User: The target is a helix-hairpin-helix domain-containing protein from Colwellia: MIKFSKILLVCLTFTFASLSFAESAGGNDPNANVNQVDERIDINHADIKTLSLLKGIGMKKAAAIVKYRNENGKFISVEDLLNVTGIGEQILALNKSKLTI

The starting design is an 88-residue minibinder: DLKFIIKILKFDIKLIKDIADEQEKENKGNKEKQKTIKEIKEIIEDLEDIIKILEEMVKKKGNENDIASLIEFIMETLAPLVIALANL

This is the structural model for those sequences.
Amino acid sequence: MIKFSKILLVCLTFTFASLSFAESAGGNDPNANVNQVDERIDINHADIKTLSLLKGIGMKKAAAIVKYRNENGKFISVEDLLNVTGIGEQILALNKSKLTI
Amino acid sequence: DLKFIIKILKFDIKLIKDIADEQEKENKGNKEKQKTIKEIKEIIEDLEDIIKILEEMVKKKGNENDIASLIEFIMETLAPLVIALANL
């Protein structure tokens, strides 16, 4: 079946991408700062996975937060999230108590 | 090197999308499979948008840790989609 041929091809290329990525990332072991667990989510350092756990913030909005801080520099306040596309006052209010900088 | 990894991820997303479209047509009368396929297609659309963000970050030489986290997130999201499509 054509389906199985395409799935096999995805698995093959995915495995190759995973191996290439591991070689590129293998020189760093960034454990020191990420081991510090806080109930609040630091919007300047949280990864996309952590940001996507926020209420009303899915994969796209979490990626937009990461994009914004890369292009514009660190957030100065939690209210600066309003500058991110798709994040309005309602979403900010839902999450404000869980956020820090 | 990062451009190559991104090319592979884009290729895989396109193939997964093609498989989902084919399975949607082959399983028209199956409500359970249609629901699963719809969920898969929604995730695919989100991944396409995230790939565009990743490409811009690489082009603008964004934070290396953020780029790596984004790539890892895409890979972690793709693997379950492949499994779900294989089990249809």

Where does it sit?

Model: Binder helix 1 lies along the target's largely hydrophobic N-terminal helix, from K3 to F21. Helix 2 covers target M59 to E71, and helix 3 touches both regions, plus target I48 and K49. All structures and binding effects here are predicted by computation, not measured.

User: What does I53L+F73L do in the first round?

Model: Binder I53, in helix 2, touches target A63 and K67, while F73, in helix 3, spans target I48, K49 and M59. The pair is predicted to be deleterious. L53 keeps both partners, but L73 reaches only M59. Losing the ring's coverage may be the cost, though neither mutation is isolated. The starting design remains the current lead.

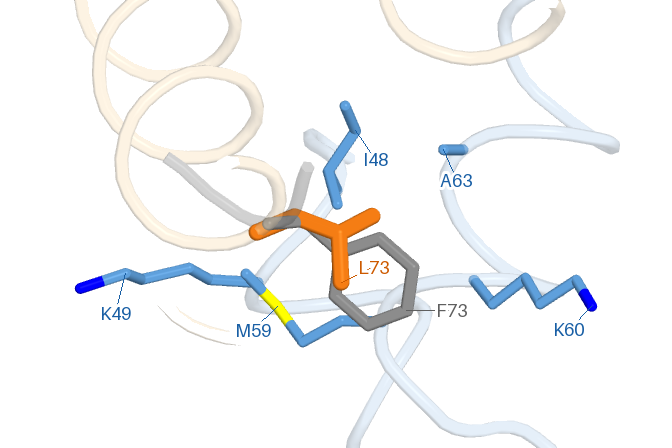
F73L beside target I48, K49 and M59, with the old side chain gray, the new one orange and target residues blue. The close-ups each come from a single predicted structure, whose polar contacts are dashed; some don't hold up in repeat predictions, and the text doesn't count them.

User: What about I50W+L85V?

Model: I50, in helix 2, rests on target M59, and L85, in helix 3, makes a backbone hydrogen bond to target K3. This design is predicted to bind far worse, with no reliable placement on the target. Tryptophan may be too bulky here, although V85 could contribute.

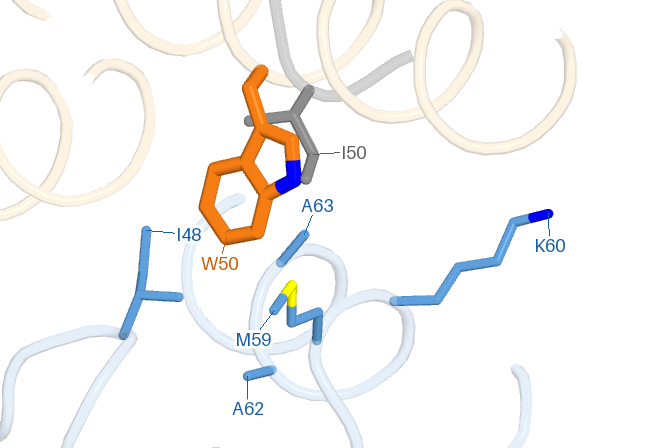
I50W near target I48, M59 and A63.

User: And D12Q, in helix 1?

Model: D12 touches target V10 and hydrogen-bonds to T13. The mutation is predicted to be neutral and is not kept. Glutamine bonds to T13, including its backbone, and trades V10 for F14, suggesting that an uncharged polar group serves equally well.

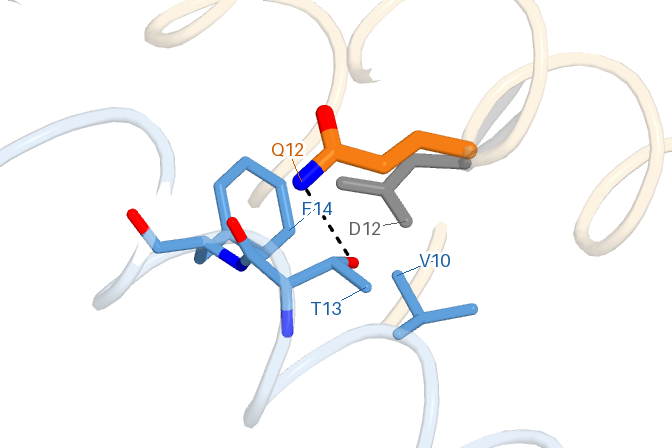
D12Q with target V10, T13 and F14.

User: How does F73R fare?

Model: It replaces the ring lying across target I48, K49 and M59. Predicted binding is much worse, and no dependable pose emerges. A positive charge probably suits neither the hydrophobic patch nor the neighboring lysine.

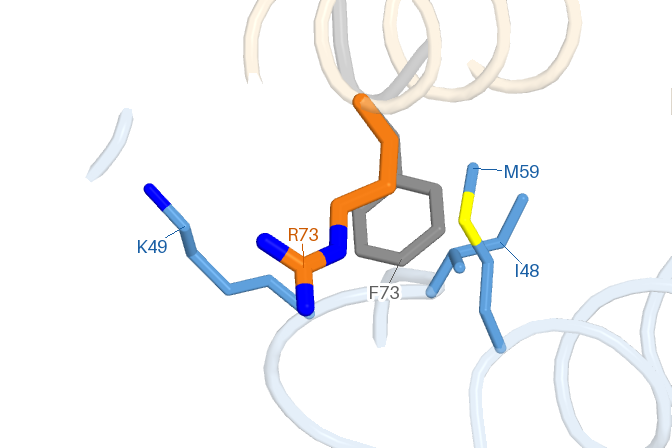
F73R with target I48, K49 and M59.

User: What happens with I71A+E72D?

Model: Both helix 3 residues lean on target F21. Shortening them leaves predicted binding about the same, so the current lead stays. Both replacements still touch F21, which apparently does not require the longer side chains.

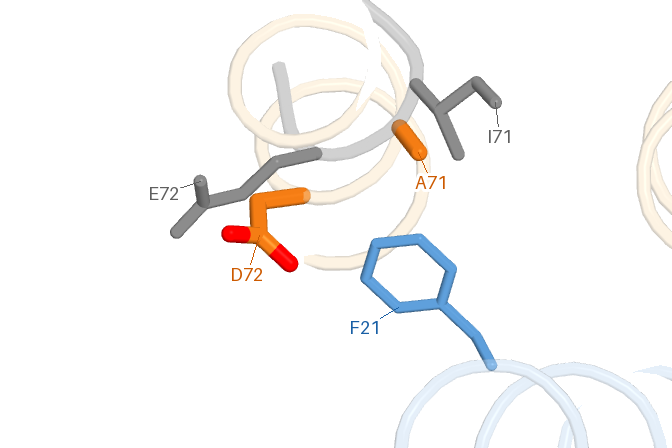
I71A+E72D beside target F21.

User: And E22T+D66M?

Model: E22, in helix 1, forms a salt bridge with target K6. D66, in helix 3, forms one with target R69, hydrogen-bonds to N70 and touches V66. The combination is predicted to be strongly deleterious, leaving the pose uncertain. Losing two charge pairs is a plausible cause, but their shares cannot be separated.

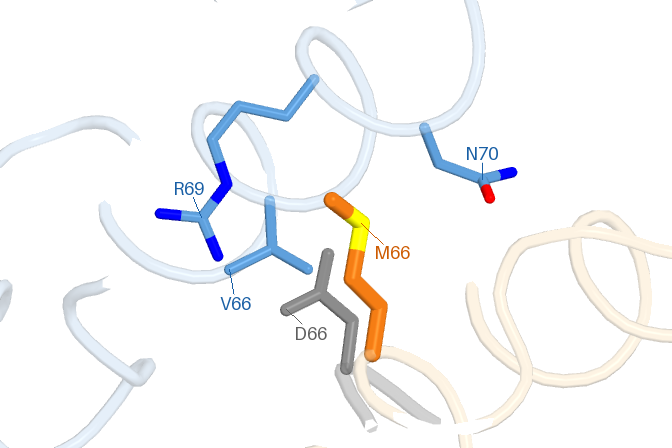
D66M with target V66, R69 and N70.

User: What does M57H do?

Model: M57, in helix 2, lies against target V66. With histidine, the design is predicted to bind far worse and has no trustworthy pose. A rigid, polar ring may be a poor substitute for a flexible hydrophobic chain here.

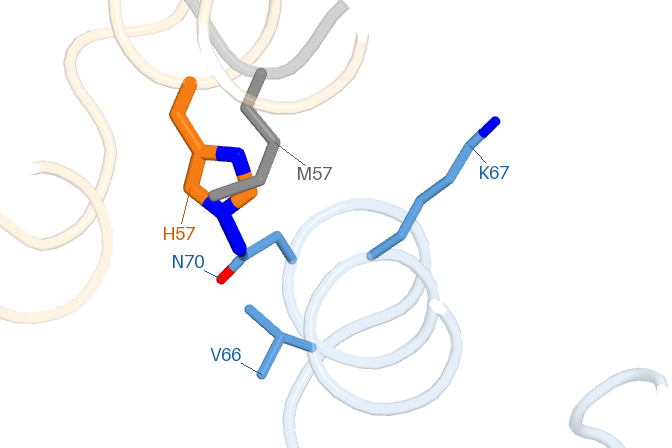
M57H near target V66, K67 and N70.

User: What about I8Y?

Model: I8, in helix 1, contacts target T13, F16 and A17. The predicted effect is neutral, and the mutation is set aside. Tyrosine keeps F16 and A17 but loses T13, so there seems to be room for a ring without any reward.

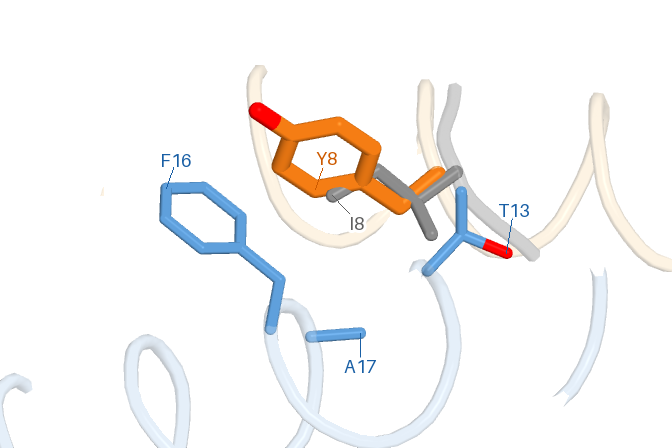
I8Y with target T13, F16 and A17.

User: How about I50M?

Model: This changes the isoleucine on target M59, and it is predicted to be deleterious. Methionine still reaches M59, but binder L47 loses that contact and binder M57 loses target V66. The longer chain may disturb how helix 2 settles.

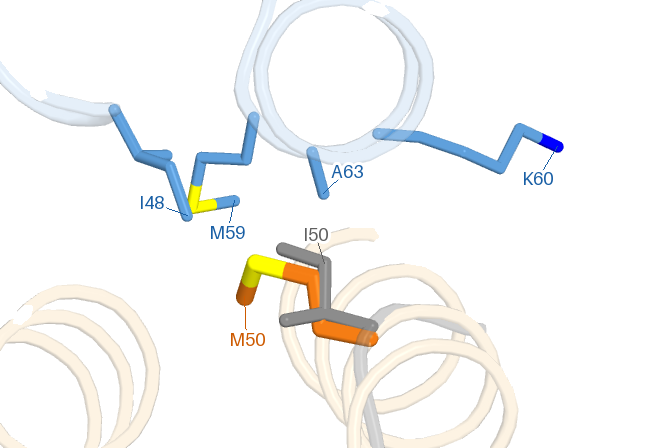
I50M near target I48, M59 and A63.

User: And I8N+V82F?

Model: I8 sits on target T13, F16 and A17, while V82, in helix 3, only grazes target I7, V10 and C11. Predicted binding hardly changes, and neither mutation is kept. N8 just brushes F16 and A17, while F82 settles on V10 as binder D12 and I16 lose it. Gains and losses may cancel.

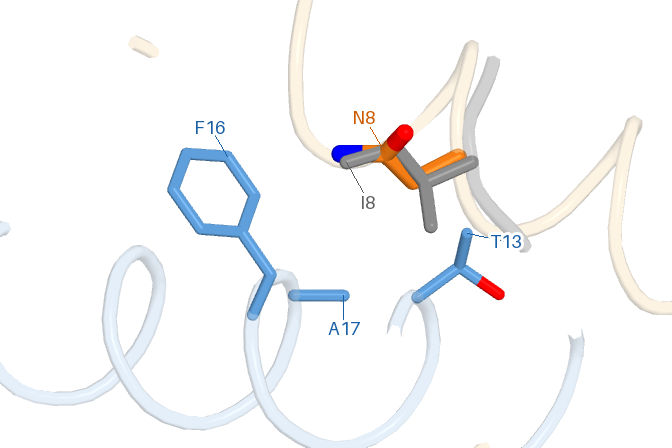
I8N with target T13, F16 and A17.

User: What comes of A68E+L70I?

Model: In helix 3, A68 touches target F21 and L70 touches target I48. The pair is predicted to be beneficial and becomes the current lead. Both positions keep their partners, while binder I50 gains target A63 and binder L47 loses M59. Subtle repacking may be responsible, but neither mutation can be credited alone.

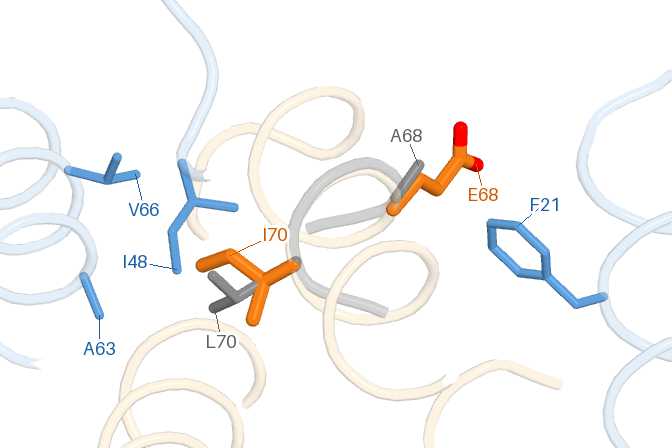
A68E+L70I with target F21, I48, A63 and V66.

User: What does I50V do on that background?

Model: I50 now contacts target M59 and A63. Valine is predicted to bind better and is carried forward. It keeps both contacts, and binder L47 regains M59. Given the methionine and tryptophan results, this looks like a tight spot that suits a compact side chain.

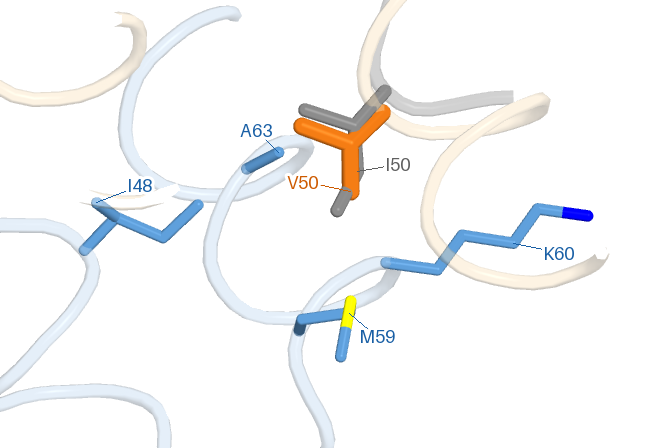
I50V near target M59 and A63.

User: And L47M?

Model: L47, in helix 2, also rests on target M59. The swap is predicted to be neutral, so leucine stays. Methionine holds the same contact, and binder F73 and T77 pick up target S52 and M59, respectively. Either hydrophobic chain seems adequate.

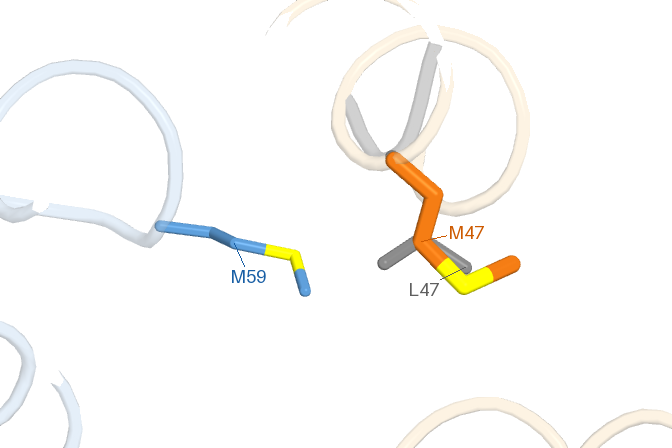
L47M beside target M59.

User: What about N63R?

Model: N63, in the loop between helices 2 and 3, makes a backbone hydrogen bond to target N70. Predicted binding is essentially unchanged, and the current lead stands. Arginine keeps the bond and adds some packing on N70. A backbone interaction probably depends little on the side chain.

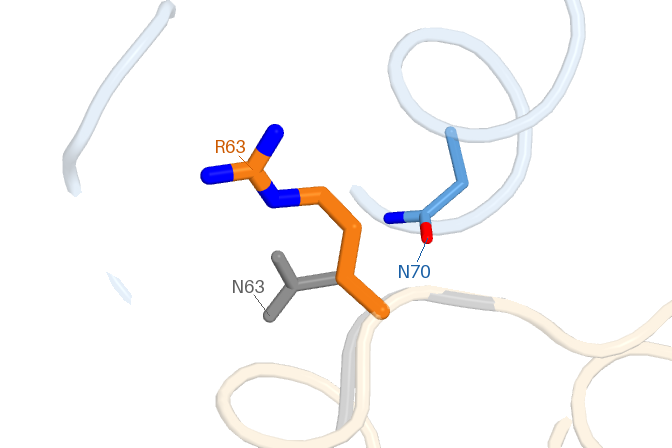
N63R beside target N70.

User: How does L15T turn out?

Model: L15, in helix 1, covers target K6, L9 and V10. Threonine is predicted to be neutral and is not adopted. It retains only V10, suggesting that the other contacts contribute little.

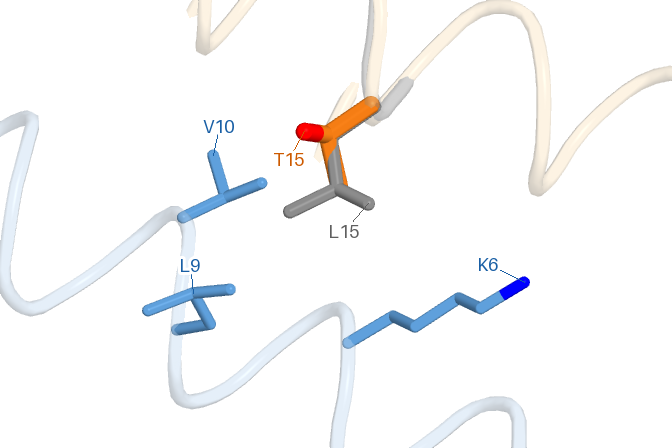
L15T with target K6, L9 and V10.

User: And D1S?

Model: D1, at the binder's N-terminus, makes a backbone hydrogen bond to target S24. The mutation is predicted to be beneficial and joins the current lead. Serine only skims S24, so the contacts do not explain the gain.

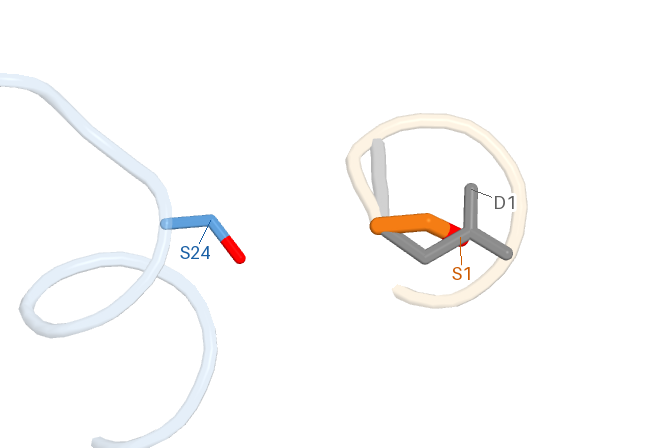
D1S beside target S24.

User: What does E56D do?

Model: E56, in helix 2, packs and forms a salt bridge with target K67, while lying near the like charge of target E71. The prediction is neutral, so glutamate stays. Aspartate preserves both the attraction and the repulsion, which probably explains the tie.

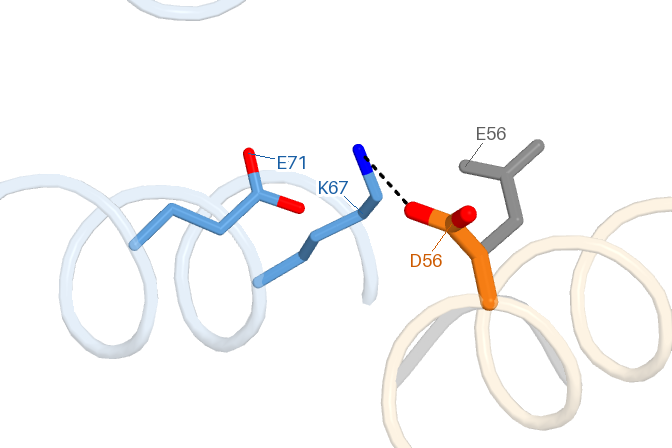
E56D with target K67 and E71.

User: And E68F+L88W?

Model: E68 touches target F21 and A25, and the C-terminal L88 makes a backbone hydrogen bond to target K3. The pair is predicted to bind worse and is dropped. F68 adds target S24, but W88 loses the bond and scarcely meets K3. That loss or the added bulk could be responsible; neither mutation is tested alone.

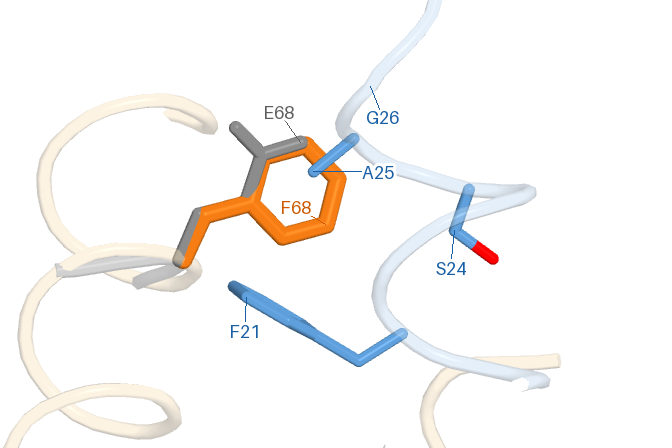
E68F with target F21, S24 and A25.

User: Which design is best overall?

Model: The one carrying D1S+I50V+A68E+L70I, which has a confidently modelled interface and is predicted to bind far better than the start: SLKFIIKILKFDIKLIKDIADEQEKENKGNKEKQKTIKEIKEIIEDLEDVIKILEEMVKKKGNENDIESIIEFIMETLAPLVIALANL

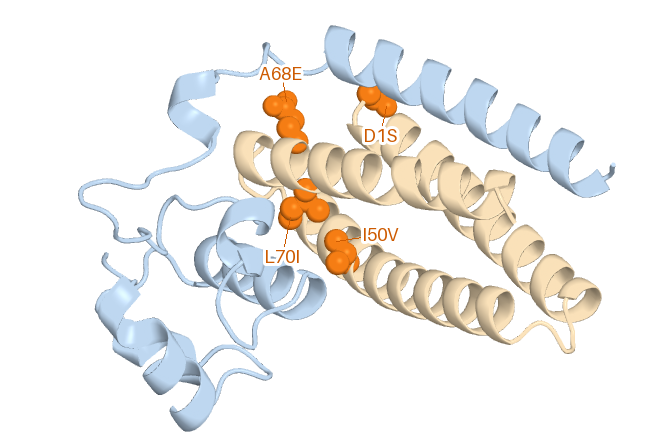
The final complex, with the target pale blue, the binder pale orange and side chains that differ from the start as orange spheres.

User: So what does this target want from a binder?

Model: The predictions favor closely fitted hydrophobic packing around target I48 and M59 to K67. That means compact valine at binder position 50, phenylalanine at 73 and methionine rather than histidine at 57. Glutamate at 68 with isoleucine at 70 is favored as a pair, as is serine alone at position 1.

Around that packing, the favored design sets acidic side chains against target lysines and arginine: binder E22 with K6, D49 with K60, E56 with K67, D66 with R69 and E76 with K49. Binder M75 and helix 1 cover the target's N-terminal helix, where positions 8, 12 and 15 tolerate some variation. The contacts of M75, D49 and E76 are untested by mutation.

The predictions argue against longer or bulkier side chains at 50, a positive charge at 73, removing the acids at 22 and 66 together, and placing aromatics at both 68 and 88.